# Side chain by side chain: a minibinder for a KTSC domain

The target is a KTSC domain-containing protein from Hyphomicrobiales.

Target sequence: MSDAYVVQVSGLTAGIVVRDASAETFSFFAATHRFNALEGQQFAEPYAAERAARQLIARRDSLPGPELHHTS

Starting minibinder sequence: MLYELLRRLEDFNRRLFETIQRNKREGASDEEVQRIFERAAREVEGIMREYGQEHLVTGILPEAEAGPDPSTKLDYLLAKSFVLIEEVENMINQ

Here is the predicted structure of the unmutated complex.
């Protein structure tokens, strides 16, 4: 049985992270299109995936496509 | 009707989640989980086909089948059932 956790951010199901019995890291399966940038990424633990998803939402809210005002 | 499709997908998603939790609780064998995956994959494909939306599962089902073990296949399918719901919601709002 694989080790799986649901990642939720701001009331959204961002994805599911899964580590099969032979793997050391969790693979991210996106559950919404806005988190597709994380699809297939590897995380040492579910908390790391949650942090990445939270950062992705925060970055998109701060850097709309037509505006190049980012804190880099 | 897209609203009925949405309701069907939400029901599928809920039942799949419950099935995955039951498998963990009861220690389902890989063979049992594989059969569950095959049934679920056929069910979601059938639902989408019934409403003319089979193209939305074209990339999902082969990728799910490629999973390294049956439990991972089910988790992937659960994740993508949320994506299918989002796709249908977007169609309704167009």
């Amino acid at each position: 049985m694989s080790d799986a956790y649901v990642v939720q951010v701001s009331g959204l199901t961002a994805g599911i992270v899964v580590r099969d019995a032979s793997a050391e890291t969790f693979s991210f399966f996106a559950a919404t299109h806005r988190f597709n940038a994380l699809e297939g990424q590897q995380f040492a633990e579910p908390y790391a995936a949650e942090r990445a998803a939270r950062q992705l939402i925060a970055r998109r809210d701060s850097l709309p496509g037509p505006e190049l005002h980012h804190t880099s | 009707m897209l609203y009925e499709l949405l309701r069907r997908l939400e029901d599928f998603n809920r039942r799949l989640f419950e099935t995955i939790q039951r498998n963990k609780r009861e220690g389902a064998s890989d063979e049992e989980v594989q059969r569950i995956f095959e049934r679920a994959a056929r069910e979601v494909e059938g639902i989408m086909r019934e409403y003319g939306q089979e193209h939305l599962v074209t990339g999902i089902l082969p990728e799910a089948e490629a999973g390294p073990d049956p439990s991972t296949k089910l988790d992937y399918l659960l994740a993508k059932s949320f994506v299918l719901i989002e796709e249908v919601e977007n169609m309704i709002n167009q």

All structures here are predicted, and every binding outcome is computed from them rather than measured.

## Polar contacts along the fourth helix

The first variant carries S71Q. In the starting design, which serves as the parent until a variant improves on it, S71 sits in the binder's fourth helix and hydrogen-bonds to the backbone and side chain of target S2.

The substitution is predicted to destabilize the complex severely, leaving no reliable binding pose. Glutamine can also form hydrogen bonds, but its polar group lies farther from the helix, probably too far out for a partner this close.

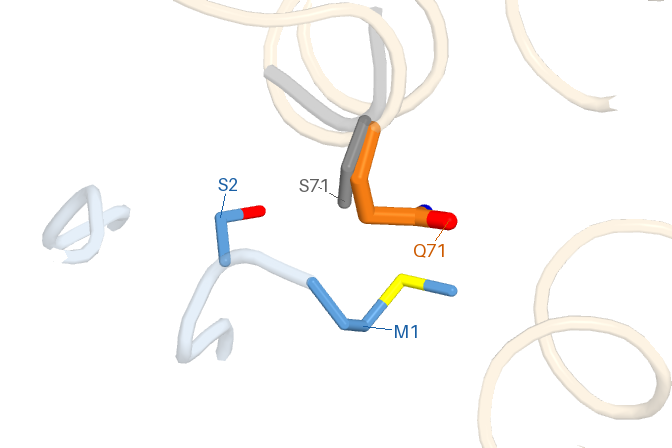
S71Q laid onto the parent's pose near target M1 and S2, with the old side chain in gray, the new one in orange and target residues in blue. The close-ups each come from a single predicted structure, whose polar contacts are dashed; only those that persist from model to model count as bonds in the text.

At the other end of the helix, E87N replaces a glutamate that lies against target H33 and hydrogen-bonds to it. The modelled interaction gets much weaker, and the binder can no longer be placed with confidence. Asparagine is polar but neutral, so the histidine may prefer a negatively charged partner.

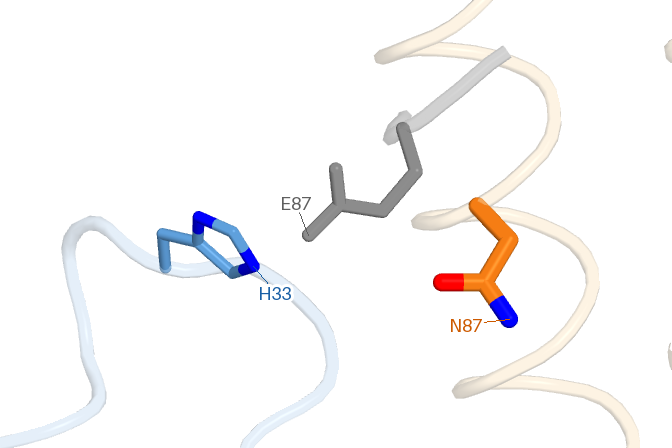
Binder substitution E87N beside target H33.

K80L changes the middle of the helix, where the lysine forms a salt bridge with target E39 and a hydrogen bond to the backbone of target A30. A large destabilization is predicted, with no dependable pose. Leucine retains some of lysine's hydrocarbon character but lacks the charged amino group behind those interactions, which is the likely problem.

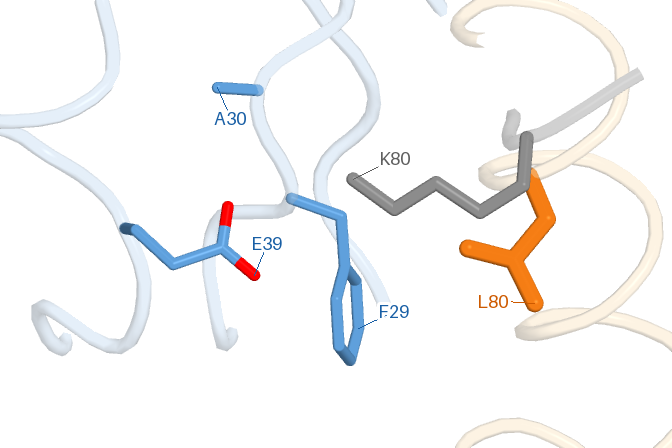
K80L with target F29, A30 and E39.

S71V returns to the serine that hydrogen-bonds to target S2. The modelled interaction is far weaker than the parent's, and no convincing arrangement of the chains emerges. Valine has no hydroxyl and branches close to the backbone. Together with the glutamine result, this suggests that the position needs a side chain that is both small and polar.

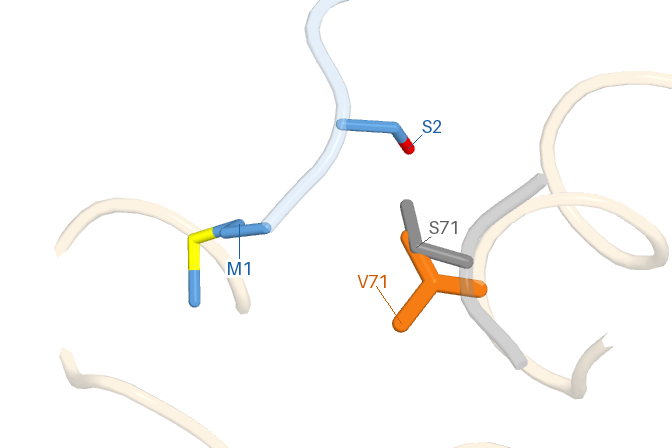
S71V next to target M1 and S2.

## The helix face against the strands

A79M alters a binder alanine that nestles against I16 and F29, both in strands of the target. This variant is predicted to destabilize the complex greatly, and its binding pose is uncertain. Methionine suits a hydrophobic surface chemically, but alanine's methyl group may already fill the available space, so a longer side chain would push the helix away.

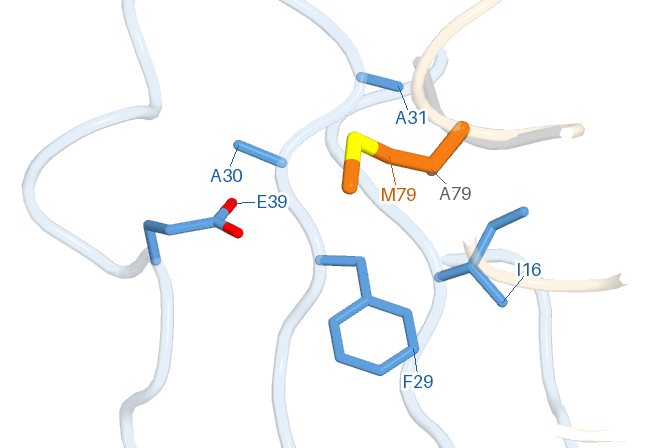
A79M laid onto the parent's pose among target I16, F29, A30, A31 and E39.

A79W puts an aromatic side chain in place of the same alanine, facing target I16 and F29. Here too the modelled interaction gets much weaker, without a trustworthy pose. Tryptophan can bury a lot of surface when there is a cavity to receive it, and this patch seems to offer none.

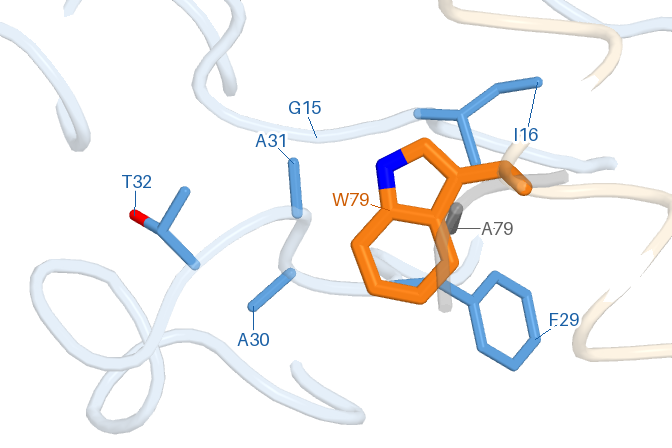
A79W with target G15, I16, F29, A30, A31 and T32.

## Around the central patch

A28M lies in a binder loop away from the fourth helix, where the alanine only grazes target M1. The predicted complex is strongly destabilized, and the binder has no well-defined placement. So faint a contact does not explain so large an effect.

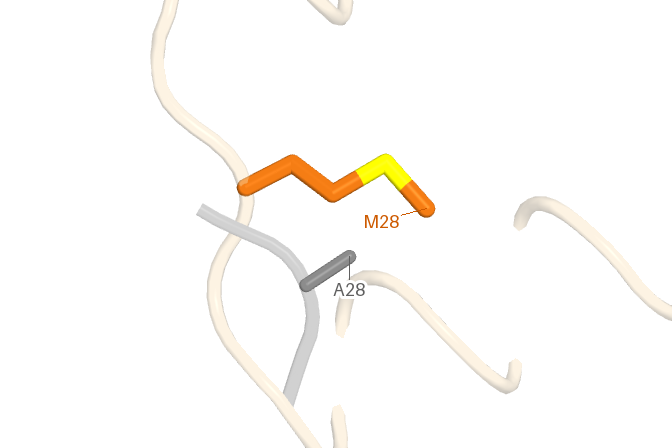
A28M, with no target residue near enough to be drawn.

With E87Y, a tyrosine takes over from the glutamate that touches and hydrogen-bonds to target H33. The modelled interaction weakens sharply, and no reliable pose remains. Tyrosine could in principle stack with a histidine or hydrogen-bond to it. Like asparagine, though, it is uncharged, which again points to the loss of the carboxylate.

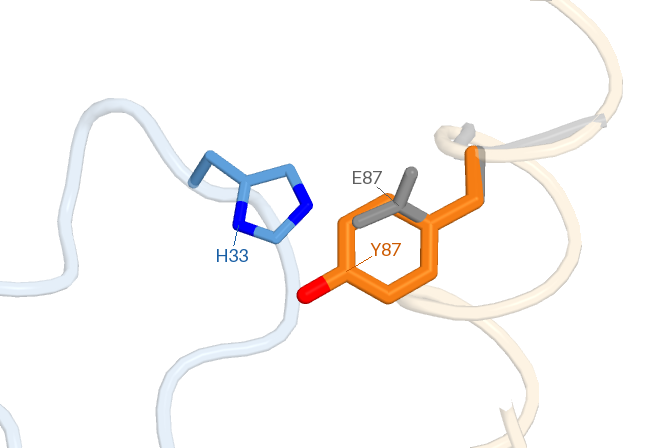
E87Y laid onto the parent's pose beside target H33.

L78V shortens a binder leucine that rests against target I16. The substitution is predicted to destabilize the complex, though less drastically than the preceding ones, and the starting design remains the parent.

V78 still touches I16, and binder F17 gains a contact with target V6. Valine may cover I16 less fully, and its branched shape is generally less comfortable in a helix. Keeping a contact, or even adding one, does not guarantee an equally good fit.

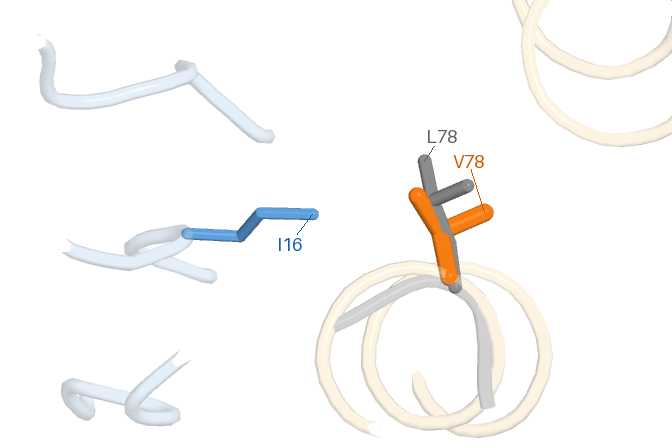
L78V against target I16.

D69S sits in the loop leading into the fourth helix, where the binder's aspartate lies close to another negative charge, target D20. The modelled interaction gets stronger, and this variant becomes the parent.

S69 now hydrogen-bonds to D20, while farther along the interface binder V83 picks up a contact with target H33. The likely benefit is that a repulsion gives way to an attraction: serine removes the like charge and offers a hydroxyl to the target's carboxylate.

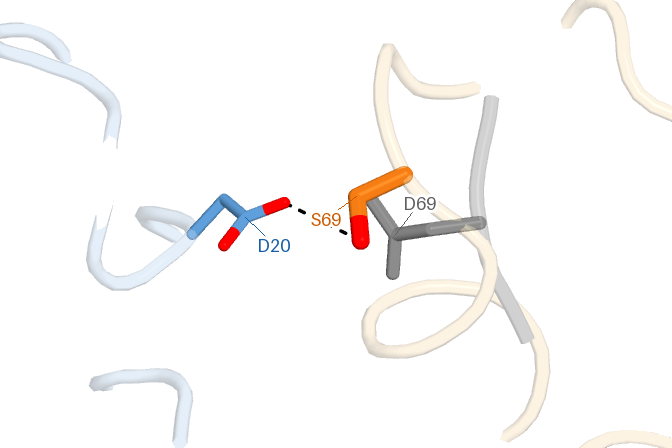
D69S near target D20, with the old binder laid onto the new pose.

## Facing target F29

On the new parent, A79V makes a modest enlargement of the alanine that meets target I16 and F29. It is predicted to destabilize the complex heavily, and no credible pose is found. Valine adds only two methyl groups, yet it fares like methionine and tryptophan. The simplest reading is that the helix approaches the strands too closely to admit much more than alanine.

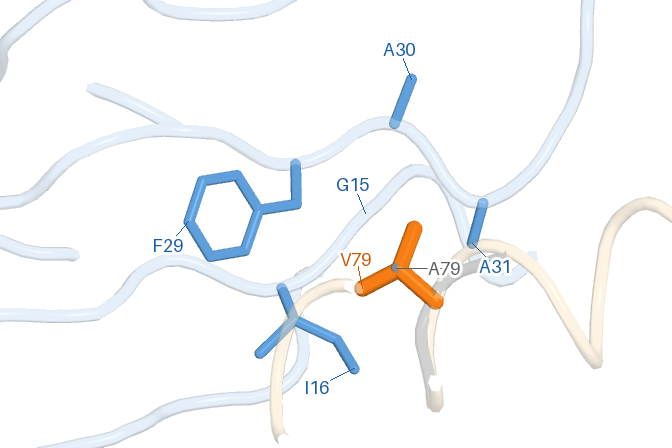
A79V laid onto the parent's pose among target G15, I16, F29, A30 and A31.

One helical turn earlier, Y76V replaces a binder tyrosine that leans on target F29. The modelled interaction is essentially unchanged, so the parent keeps its tyrosine.

V76 still contacts F29. Elsewhere, binder S69 gains a backbone hydrogen bond to target D20, and binder S71 gains a contact with target M1 and a hydrogen bond to the backbone of target S2. Meanwhile, binder T72 and V83 lose touch with target F29 and H33, respectively. These shifts may cancel out, and the aromatic ring appears dispensable if a nonpolar contact remains.

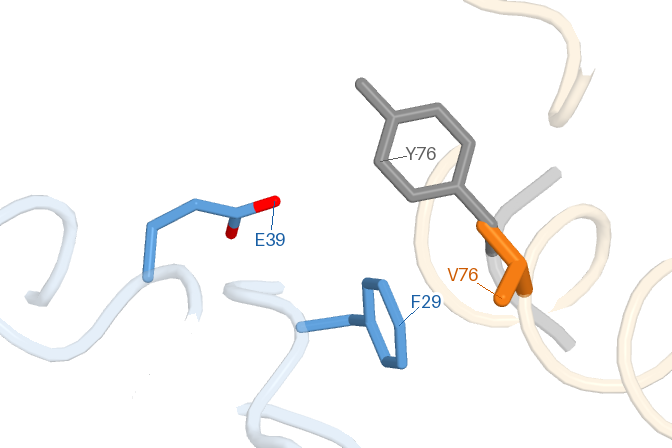
Y76V with target F29 and E39.

Y76R exchanges that same tyrosine, the neighbor of target F29, for a long, positively charged side chain. The result is a far weaker modelled interaction, with the binder's position unresolved. Although target E39 is nearby as a possible partner, arginine is probably a poor replacement for the nonpolar surface that tyrosine or valine presents to F29. It might also repel binder K80, a turn away.

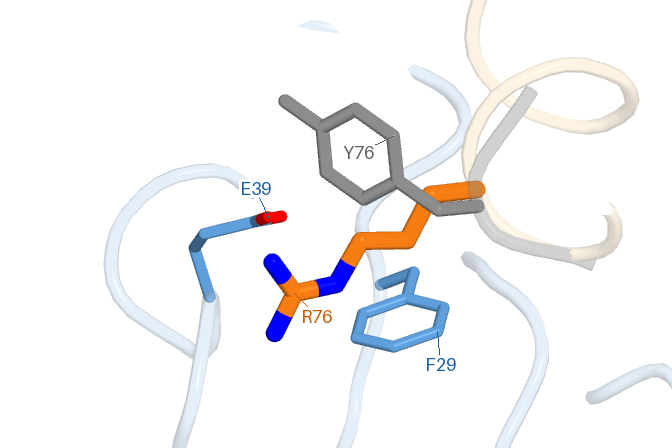
Y76R laid onto the parent's pose near target F29 and E39.

## The target's loops and the binder's periphery

E87D shortens the binder glutamate that lies along target H33 and hydrogen-bonds to it. The substitution is predicted to stabilize the complex greatly, and it joins D69S in a new parent.

D87 keeps the hydrogen bond but no longer nestles against the histidine. At the helix's opposite end, binder S71 gains a contact with target M1, along with the hydrogen bonds to target S2 that were also seen in the starting design. A shorter acid may let the whole helix sit better. Asparagine is almost the same size as aspartate and fares very differently, which suggests that charge matters, although that variant comes from a parent without D69S.

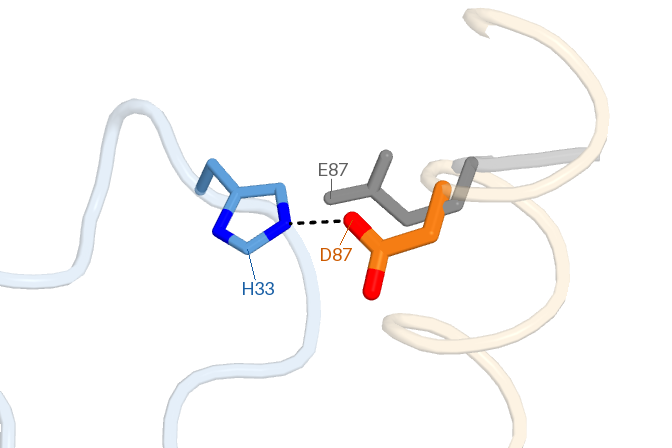
E87D beside target H33.

H55D falls in the binder's third helix, at a histidine with no persistent target contact. The predicted stability of the complex stays about level, and the substitution is not carried forward. D55 makes no lasting contact either, so the target is presumably indifferent to the added charge.

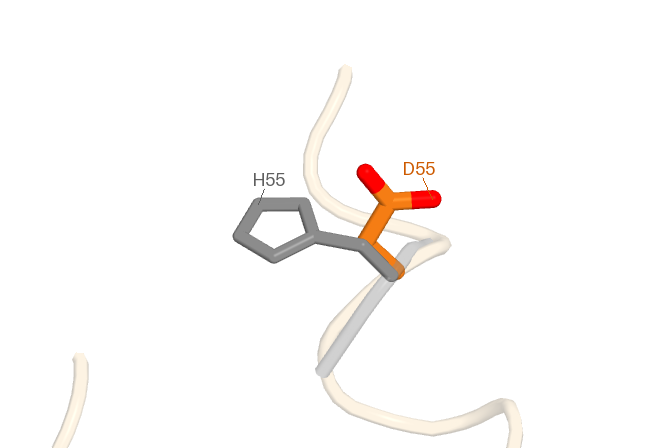
H55D, with no target residue close enough to appear.

K80Y replaces the lysine that pairs with target E39 and hydrogen-bonds to the backbone of target A30. The modelled interaction becomes much weaker, with no dependable pose, and the lysine stays. Tyrosine can donate a hydrogen bond but, like leucine, cannot form the salt bridge. Both variants suggest that this site relies on a positive charge at the end of a flexible chain.

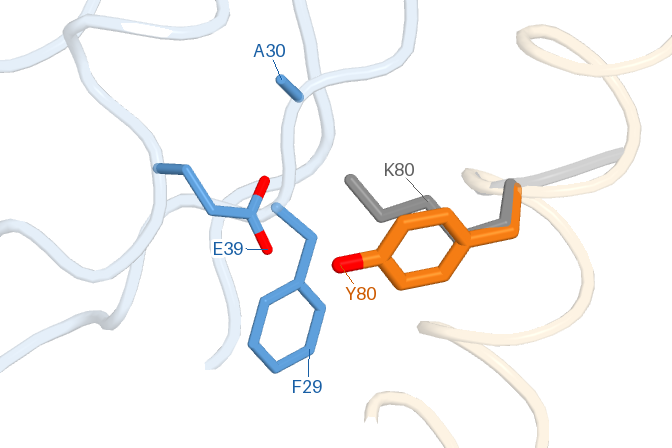
K80Y laid onto the parent's pose with target F29, A30 and E39.

## The whole interface

The best design of the series combines D69S and E87D. Its modelled interaction is far stronger than that of the starting design, and its interface is predicted with confidence.

Final sequence: MLYELLRRLEDFNRRLFETIQRNKREGASDEEVQRIFERAAREVEGIMREYGQEHLVTGILPEAEAGPSPSTKLDYLLAKSFVLIEDVENMINQ

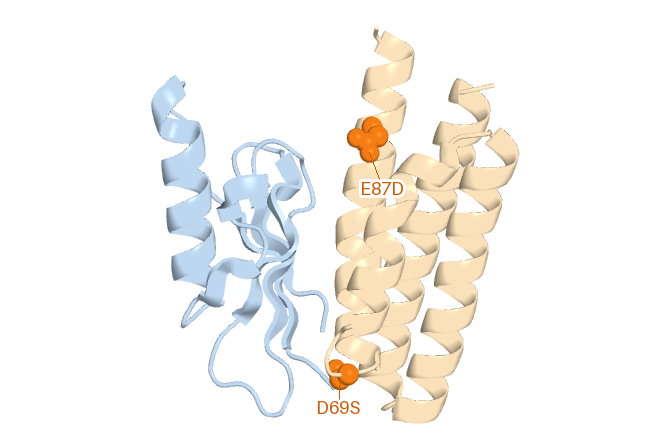
The final complex, with the target in pale blue, the binder in pale orange and the side chains changed by D69S and E87D as orange spheres.

The predictions favor a helix laid closely against the target's strands, with a largely nonpolar center. Binder T72, Y76, L78 and A79 cover target I16, V18 and F29. Position 79 does best as alanine, position 78 prefers leucine to valine, and position 76 accepts tyrosine or valine. Binder F82 and V83 extend this surface toward target T13, A31 and H33, while binder D75 and E86 hydrogen-bond to target S2 and the H33 backbone. Those four positions, like T72, are never varied, so their preferences remain open.

Around that center, the predictions favor polar side chains matched in charge and length to the target's loops: a neutral hydrogen-bond donor at 69 for D20, a small serine at 71 for S2, a lysine at 80 for E39 and the nearby A30 backbone, and a short acid at 87 for H33. They disfavor a negative charge beside target D20, added bulk at 71 or 79, arginine at 76, and neutral replacements at 80 or 87, as well as methionine at 28 for reasons the contacts leave unclear.